Engineer: A leucine sits on a short strand near the amino terminus of our target, a helix-turn-helix transcriptional regulator from Streptomyces.

The target reads: MSPSLLSQRDAAAVCGVSRSTIRRRRDAGRFPNAVQDGVLGWLIPEDDLRAAGLQLSRSAVPAGRIEAD

The starting nanobody reads: QVQLQESGGGLVQAGGSLRLSCTVSGRTSENYVDGWFRQAAGKGREFVAAMRGSNGKTYHTDSVKGRFTISKDSAKNTMYLQMNSLKPEDTAVYYCAHGEYYYSGGYYTFDYNWGQGTQVTVSS

Folding the sequences together gives this model.
């Protein structure tokens, strides 16, 4: 299983669906390896998105710093 | 590669205390969150507490506020979870976690690394 995860907002964008679609599928148990992080929010593995039948836009592996908080 | 080593789990009577330790090595980003999750038998892994690396701000789930305290010793690359007033409901495997995040291509990607887990058992 890939350790790479996306926020619900970014999962929606990458999959081309609404944020509410992602949330509803998560609530229905379609993303069994999702993590609810108290700081970072809900994080959904890319593999779970694919297993649920969603298609992801390919993304580059990031190399730079990202703003915290 | 990020590596995590937990210690400090065990058996304790209700009302007792334990301190868990986690040594984190191999960080690849300044943007990270270190924390603790737990998994009770037959349940999913749940968030317990975390500390954001950039500012040291701490977060605790409601059921442990006032009883559990997360802290760190930056010189030792070690994070701690002080667990006081333990209840049988706190029985679980506790996992140290290291989440790094980065932005590329218009979105954030998160990489989570987990320790092996340490059993905490609270007897009534």
């Amino acid at each position: 299983m890939s350790p790479s995860l996306l926020s619900q907002r970014d999962a929606a964008a990458v999959c081309g669906v609404s944020r509410s679609t992602i949330r509803r599928r998560r609530d229905a148990g379609r993303f069994p390896n999702a993590v609810q992080d108290g700081v970072l929010g809900w994080l959904i593995p890319e593999d779970d998105l694919r297993a649920a039948g969603l298609q992801l836009s390919r993304s580059a592996v990031p190399a730079g710093r990202i703003e915290a908080d | 590669q990020v590596q995590l080593q937990e210690s400090g789990g065990g058996l304790v009577q209700a009302g007792g205390s334990l301190r868990l330790s986690c040594t984190v090595s191999g960080r690849t980003s300044e943007n990270y969150v270190d924390g603790w999750f737990r998994q009770a038998a037959g349940k999913g892994r749940e968030f317990v507490a975390a500390m954001r690396g950039s500012n040291g701000k701490t977060y605790h789930t409601d059921s442990v506020k006032g009883r559990f305290t997360i802290s760190k010793d930056s010189a030792k690359n070690t994070m701690y979870l002080q667990m006081n007033s333990l209840k049988p409901e706190d029985t679980a495997v506790y996992y140290c976690a290291h989440g790094e995040y980065y932005y590329s291509g218009g979105y954030y990607t998160f990489d989570y690394n987990w320790g092996q887990g340490t059993q905490v058992t609270v007897s009534s």

Numbering runs sequentially along each chain, without any antibody scheme. Where do we stand?

Analyst: The starting nanobody has no reliable pose on the target, and it is our baseline until a variant beats it. Every structure and binding effect here is a computed estimate, and none is a measurement.

Engineer: Does N55G compromise binding relative to the baseline?

Analyst: Yes, it is predicted to. Glycine removes a polar side chain from CDR2 and allows more backbone freedom, but neither version docks convincingly, so contacts offer no explanation. Asn55 stays.

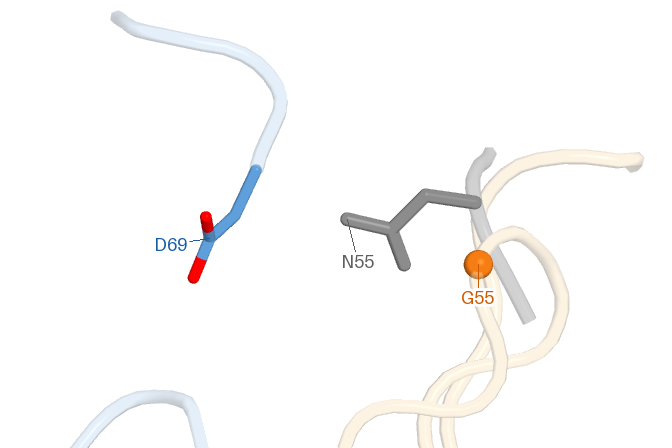
N55G near target Asp69, with the old side chain in gray, the new in orange and target residues in blue. Only one of the repeated predictions is pictured each time, with dashes for its possible hydrogen bonds; the description keeps to bonds found in a majority of the models.

Engineer: Does T58A/T109I/F110Y make a better or a worse binder?

Analyst: A better one, by prediction, and it becomes the baseline. A credible pose appears, with CDR3's Tyr110 hydrogen-bonding backbone to backbone with target Leu5 and resting against Leu5, Leu40 and Leu43. Those leucines should suit an aromatic ring. Ile109 only grazes the target, and Ala58 in CDR2 makes no lasting contact. The mutations arrive together, so none gets sole credit.

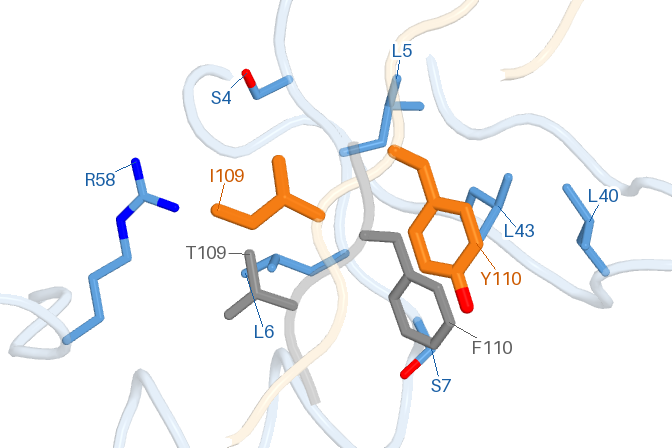
F110Y and T109I with target Ser4, Leu5, Leu6, Leu40 and Leu43.

Engineer: What happens to affinity when D111E is introduced?

Analyst: Predicted affinity rises sharply, and we carry it forward. Asp111 in CDR3 hydrogen-bonds to target Ser4, whereas the longer glutamate just brushes Ser2 through Leu5. Binder Ile109 now settles against Ser4, while Tyr112 leaves target Leu40 and Trp114 leaves target Val35. The loop may sit more comfortably, but these contacts don't account for so large a gain.

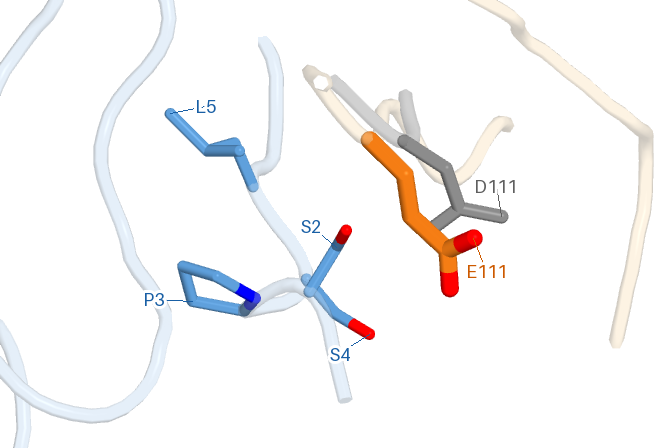
D111E beside target Ser2, Pro3, Ser4 and Leu5.

Engineer: How would you tag Y108R/Y110L: better, worse or tie?

Analyst: Worse, by a wide predicted margin, and the pose becomes uncertain. In the baseline, CDR3's Tyr108 makes a backbone hydrogen bond to target Asp10 and leans on Ile66, while Tyr110 covers Leu5, Leu6, Leu40 and Leu43. Arginine adds charge and leucine offers less surface than a ring. Either could be responsible.

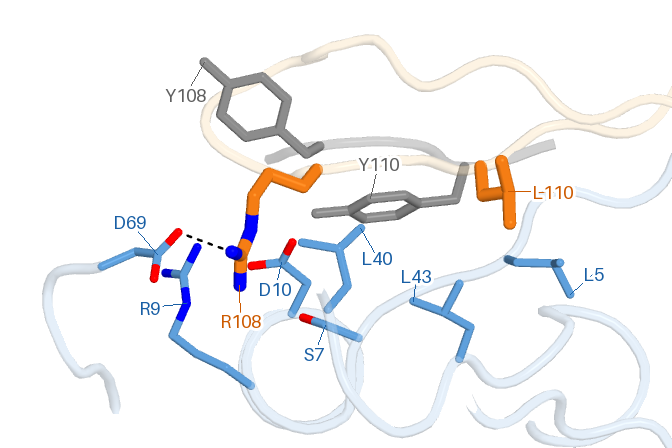
Y108R and Y110L with target Leu5, Asp10, Leu40 and Leu43.

Engineer: I need a binder at least as good as the baseline. Does V33Y clear that bar?

Analyst: No, it is predicted to fall short. Valine and tyrosine at this CDR1 position both lie against target Val39 and Leu40. Binder Glu111 gains a hydrogen bond to Ser4, but Tyr101 loses touch with Leu40. The larger ring may fit awkwardly among its present neighbours.

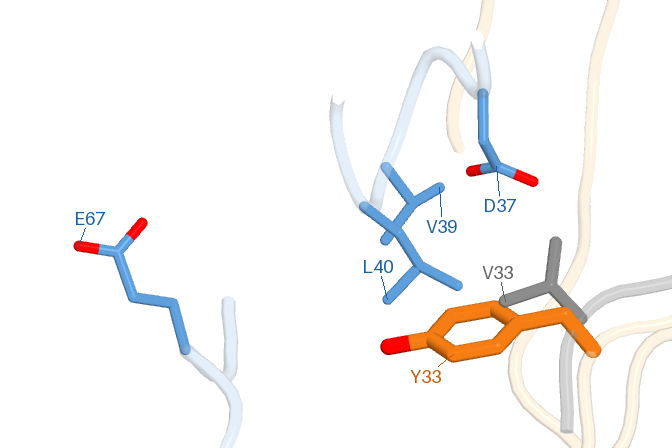
V33Y near target Asp37, Val39 and Leu40.

Engineer: Any binding penalty from G105V/Y108L/Y112H?

Analyst: Yes, a heavy predicted penalty, with no dependable pose left. All lie in CDR3. Gly105 only skims target Ala60, but Tyr108 engages Asp10 and Ile66, and Tyr112 lies against Val35 and Leu43 while hydrogen-bonding to Asp37 and, through the backbone, Ser2. Smaller replacements may cover those surfaces poorly, and valine may stiffen the loop. The effects can't be separated.

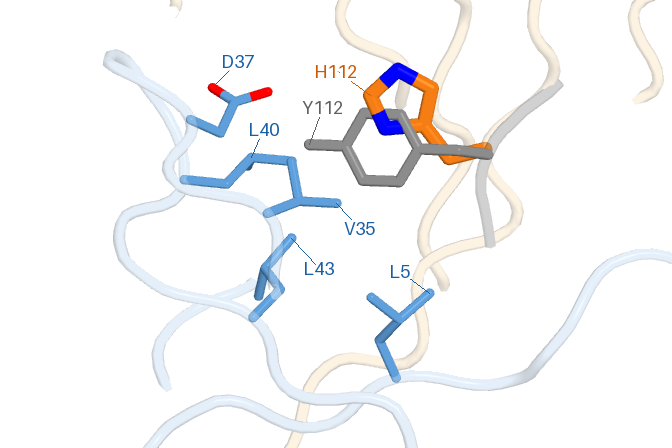
Y112H, overlaid on the earlier design's pose, with target Val35, Asp37 and Leu43.

Engineer: Does V33Y/Y110F set binding back?

Analyst: Yes, severely in the prediction. Tyr33 still meets target Val39 and Leu40. Phe110 keeps the backbone bond and the leucines, adding Ile66, and binder Tyr101 trades Leu40 for Ile66. The drop exceeds that of V33Y alone, suggesting that the hydroxyl at 110 helps in this setting, though the contacts don't show how.

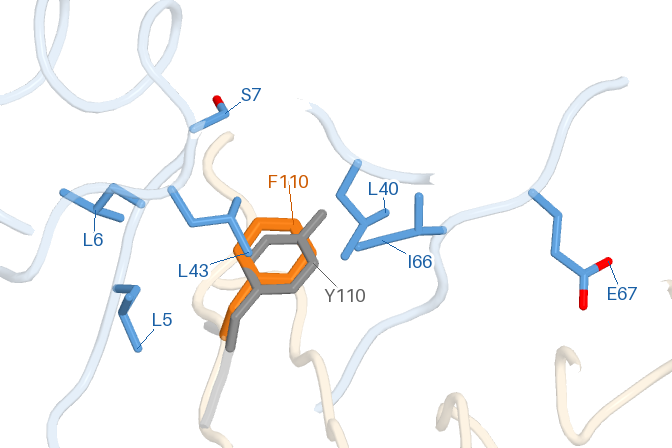
Y110F with target Leu5, Leu6, Leu40, Leu43 and Ile66.

Engineer: Is G99L/I109T a better or a worse binder?

Analyst: Neither; it is modelled as comparable, so the baseline stands. In CDR3, Leu99 reaches target Leu40 and Leu43, where glycine has no steady partner. Thr109 gives up isoleucine's hold on Ser4 and only grazes Leu5, Leu6 and Glu46. Binder Val33 and Tyr101 also release Leu40, and Phe47 releases Asp37. New hydrophobic contact may roughly offset the losses.

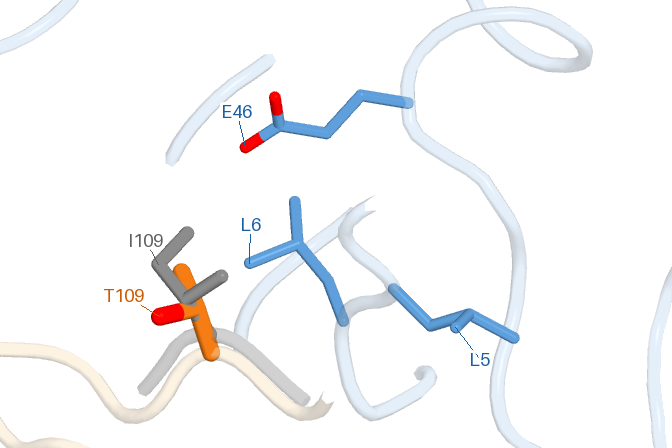
I109T with target Leu5, Leu6 and Glu46, the old binder overlaid on the new pose.

Engineer: Where does affinity go with V33K/Y112L?

Analyst: Predicted affinity falls steeply. Lys33 keeps target Val39 and Leu40 and forms a salt bridge with Asp37. Leu112, however, touches only Leu5, giving up tyrosine's contacts with Val35 and Leu43 and its hydrogen bonds to Ser2 and Asp37. The salt bridge apparently can't make up for that, though lysine may carry its own cost beside hydrophobic residues.

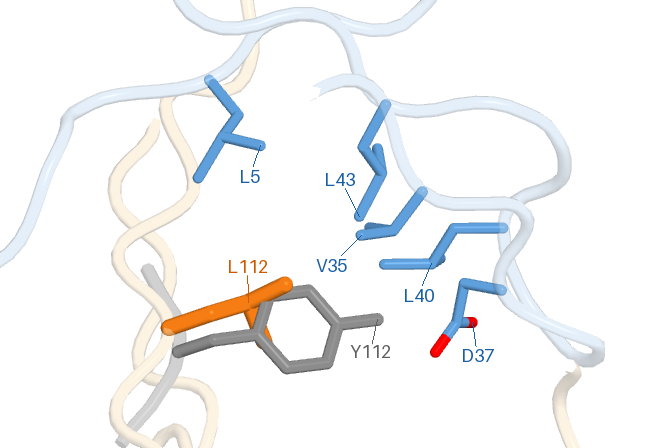
Y112L with target Leu5, Val35, Asp37 and Leu43.

Engineer: Better, worse or tie for E30D/I109T/Y110F?

Analyst: Much worse, as computed, and the nanobody no longer docks reliably. Glu30 in CDR1 has no regular target partner, whereas Ile109 rests on Ser4 and Tyr110 on the leucines. Altering adjacent CDR3 residues may unsettle the backbone pairing with Leu5, but no single mutation is isolated.

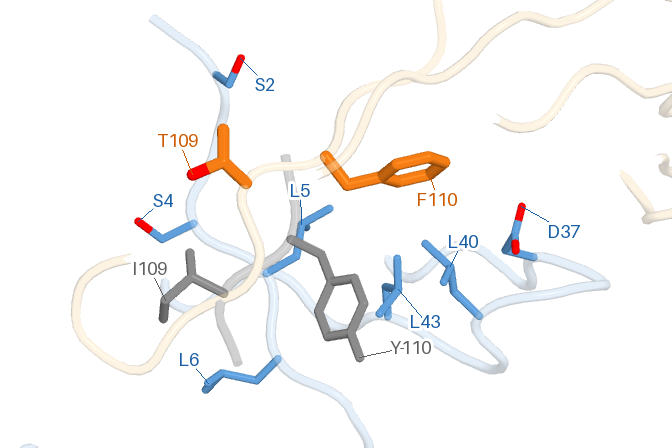
Y110F and I109T with target Ser4, Leu5, Leu6, Leu40 and Leu43.

Engineer: Is Y112F at least as good as the baseline?

Analyst: No, it falls far short in the prediction. Phenylalanine keeps the backbone bond to target Ser2 and sits against Val35, Asp37, Leu40 and Leu43, but cannot hydrogen-bond to Asp37. Only a hydroxyl is removed, so that bond probably matters greatly: a carboxylate beside hydrophobic groups benefits from a donor. This also fits the poor results of the variants carrying histidine or leucine here.

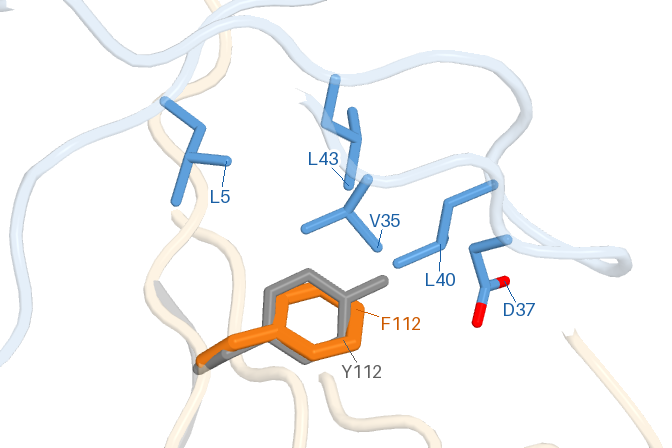
Y112F with target Val35, Asp37, Leu40 and Leu43.

Engineer: Does S29G/V33Y/Y110F carry a penalty?

Analyst: Yes, a large one is predicted. Position 29 in CDR1 makes no stable contact as serine or glycine. Tyr33 keeps target Val39 and Leu40, while Phe110 keeps its bond to Leu5 but loses Leu6. The outcome resembles V33Y/Y110F, so glycine offers no evident rescue.

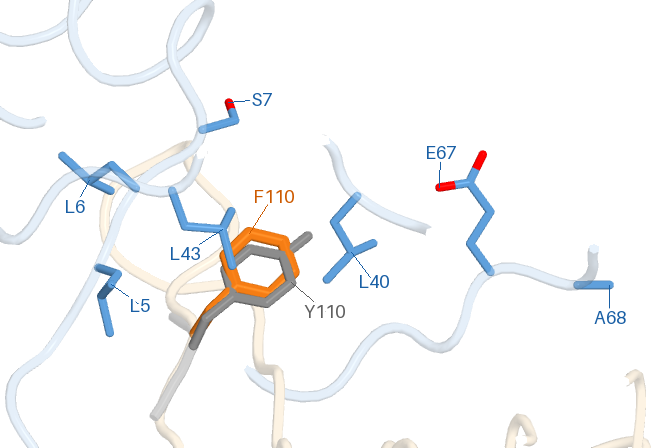
Y110F with target Leu5, Leu6, Ser7, Leu40 and Leu43.

Engineer: Does V33Q/Y108E/Y110E compromise binding?

Analyst: Yes, predicted binding drops badly and no trustworthy pose remains. Glutamine puts a polar group where valine meets target Val39 and Leu40. On the baseline pose, Glu108 would bring negative charge near Asp10, and Glu110 would face leucines. Each is a plausible mismatch.

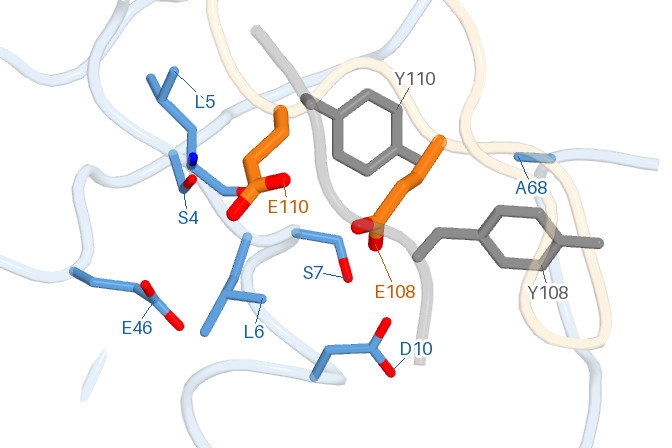
Y108E and Y110E, overlaid on the earlier design's pose, with target Leu5, Leu6 and Asp10.

Engineer: Does V33Y/G99L leave us with a better or a worse binder?

Analyst: A better one, in the model, and it is the new baseline. Tyr33 keeps target Val39 but leaves Leu40, while Leu99, unlike glycine, lightly touches Asp37 and Leu40. Binder Glu111 bonds to Ser4 and Tyr112 gains Leu5, though Tyr101 loses Leu40 and Tyr110 loses Leu6. V33Y alone loses ground, so Leu99 makes the difference in this background, perhaps by helping the ring settle differently.

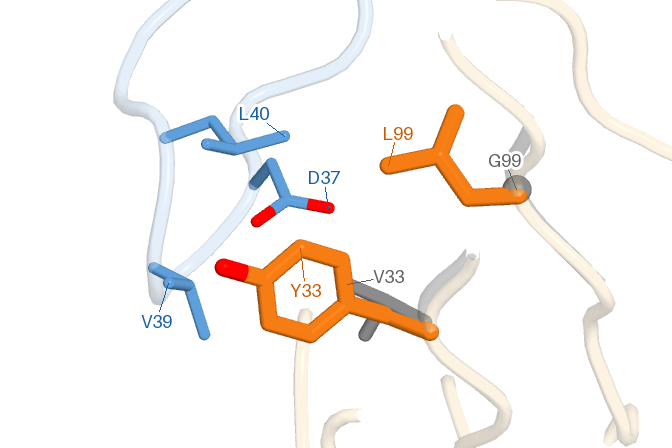
V33Y and G99L with target Asp37, Val39 and Leu40, the old binder overlaid on the new pose.

Engineer: What does Y110K do to affinity?

Analyst: Predicted affinity plunges, and the pose is no longer credible. Tyr110 pairs with the backbone of target Leu5 and covers Leu5, Leu40 and Leu43. Lysine has the same backbone groups, so the likely trouble is a flexible, charged chain replacing a broad ring against a hydrophobic patch.

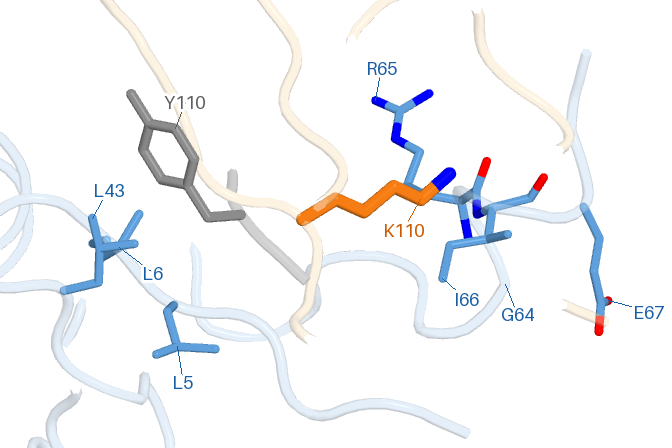
Y110K, overlaid on the earlier design's pose, with target Leu5, Leu6, Leu43 and Ile66.

Engineer: Which tag fits Y110F/E111T: better, worse or tie?

Analyst: A predicted tie, so the baseline stays. Phe110 keeps the backbone bond and the leucines, adding target Leu6 and Ile66. Thr111 loses glutamate's hydrogen bond to Ser4 and only brushes that stretch, while binder Leu99 presses more closely on Leu40. Phenylalanine is thus tolerated in this combination, possibly because extra packing offsets the losses.

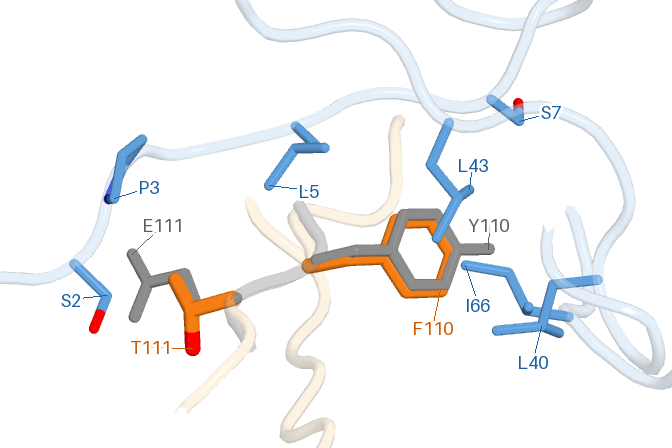
Y110F and E111T with target Ser2, Pro3, Leu5, Leu40, Leu43 and Ile66, the old binder overlaid on the new pose.

Engineer: Which design comes out best overall?

Analyst: The one carrying V33Y/T58A/G99L/T109I/F110Y/D111E. It has a confident modelled interface and is predicted to bind far better than the start.

Its sequence is: QVQLQESGGGLVQAGGSLRLSCTVSGRTSENYYDGWFRQAAGKGREFVAAMRGSNGKAYHTDSVKGRFTISKDSAKNTMYLQMNSLKPEDTAVYYCAHLEYYYSGGYYIYEYNWGQGTQVTVSS

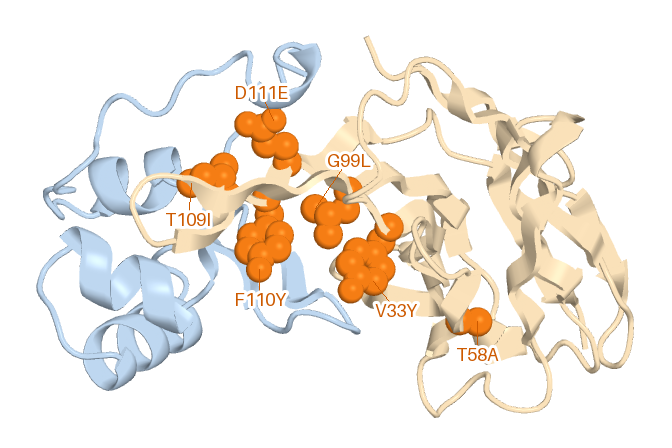
The whole final complex, with the target pale blue, the binder pale orange and side chains that differ from the start as orange spheres.

Engineer: What does this target want from a binder?

Analyst: The predictions favor a tyrosine-rich CDR3 running along the target's amino-terminal strand. Position 110 needs an aromatic ring over Leu5, Leu40 and Leu43, with its backbone bonded to Leu5. Tyrosine is safer there, since phenylalanine holds level in only one combination. Position 112 needs tyrosine, its ring against the target's hydrophobic residues and its hydroxyl available to Asp37.

Around them, binder Tyr107 lies against target Leu6, Asp10, Val14 and Arg58, Tyr108 makes a backbone bond to Asp10, Ile109 and Glu111 engage Ser4, and Asn113 bonds to Ser2. Glutamate is strongly favored over aspartate at 111. Binder Tyr33, Phe37, Phe47 and Tyr59 cover the target's stretch from Val35 to Val39, with Tyr33 favored only alongside Leu99.

The predictions argue against charge at 110 and against removing the hydroxyl at 112. Replacing Tyr108 also looks risky, though it is never changed alone. An added salt bridge or extra contacts do not by themselves mean better predicted binding.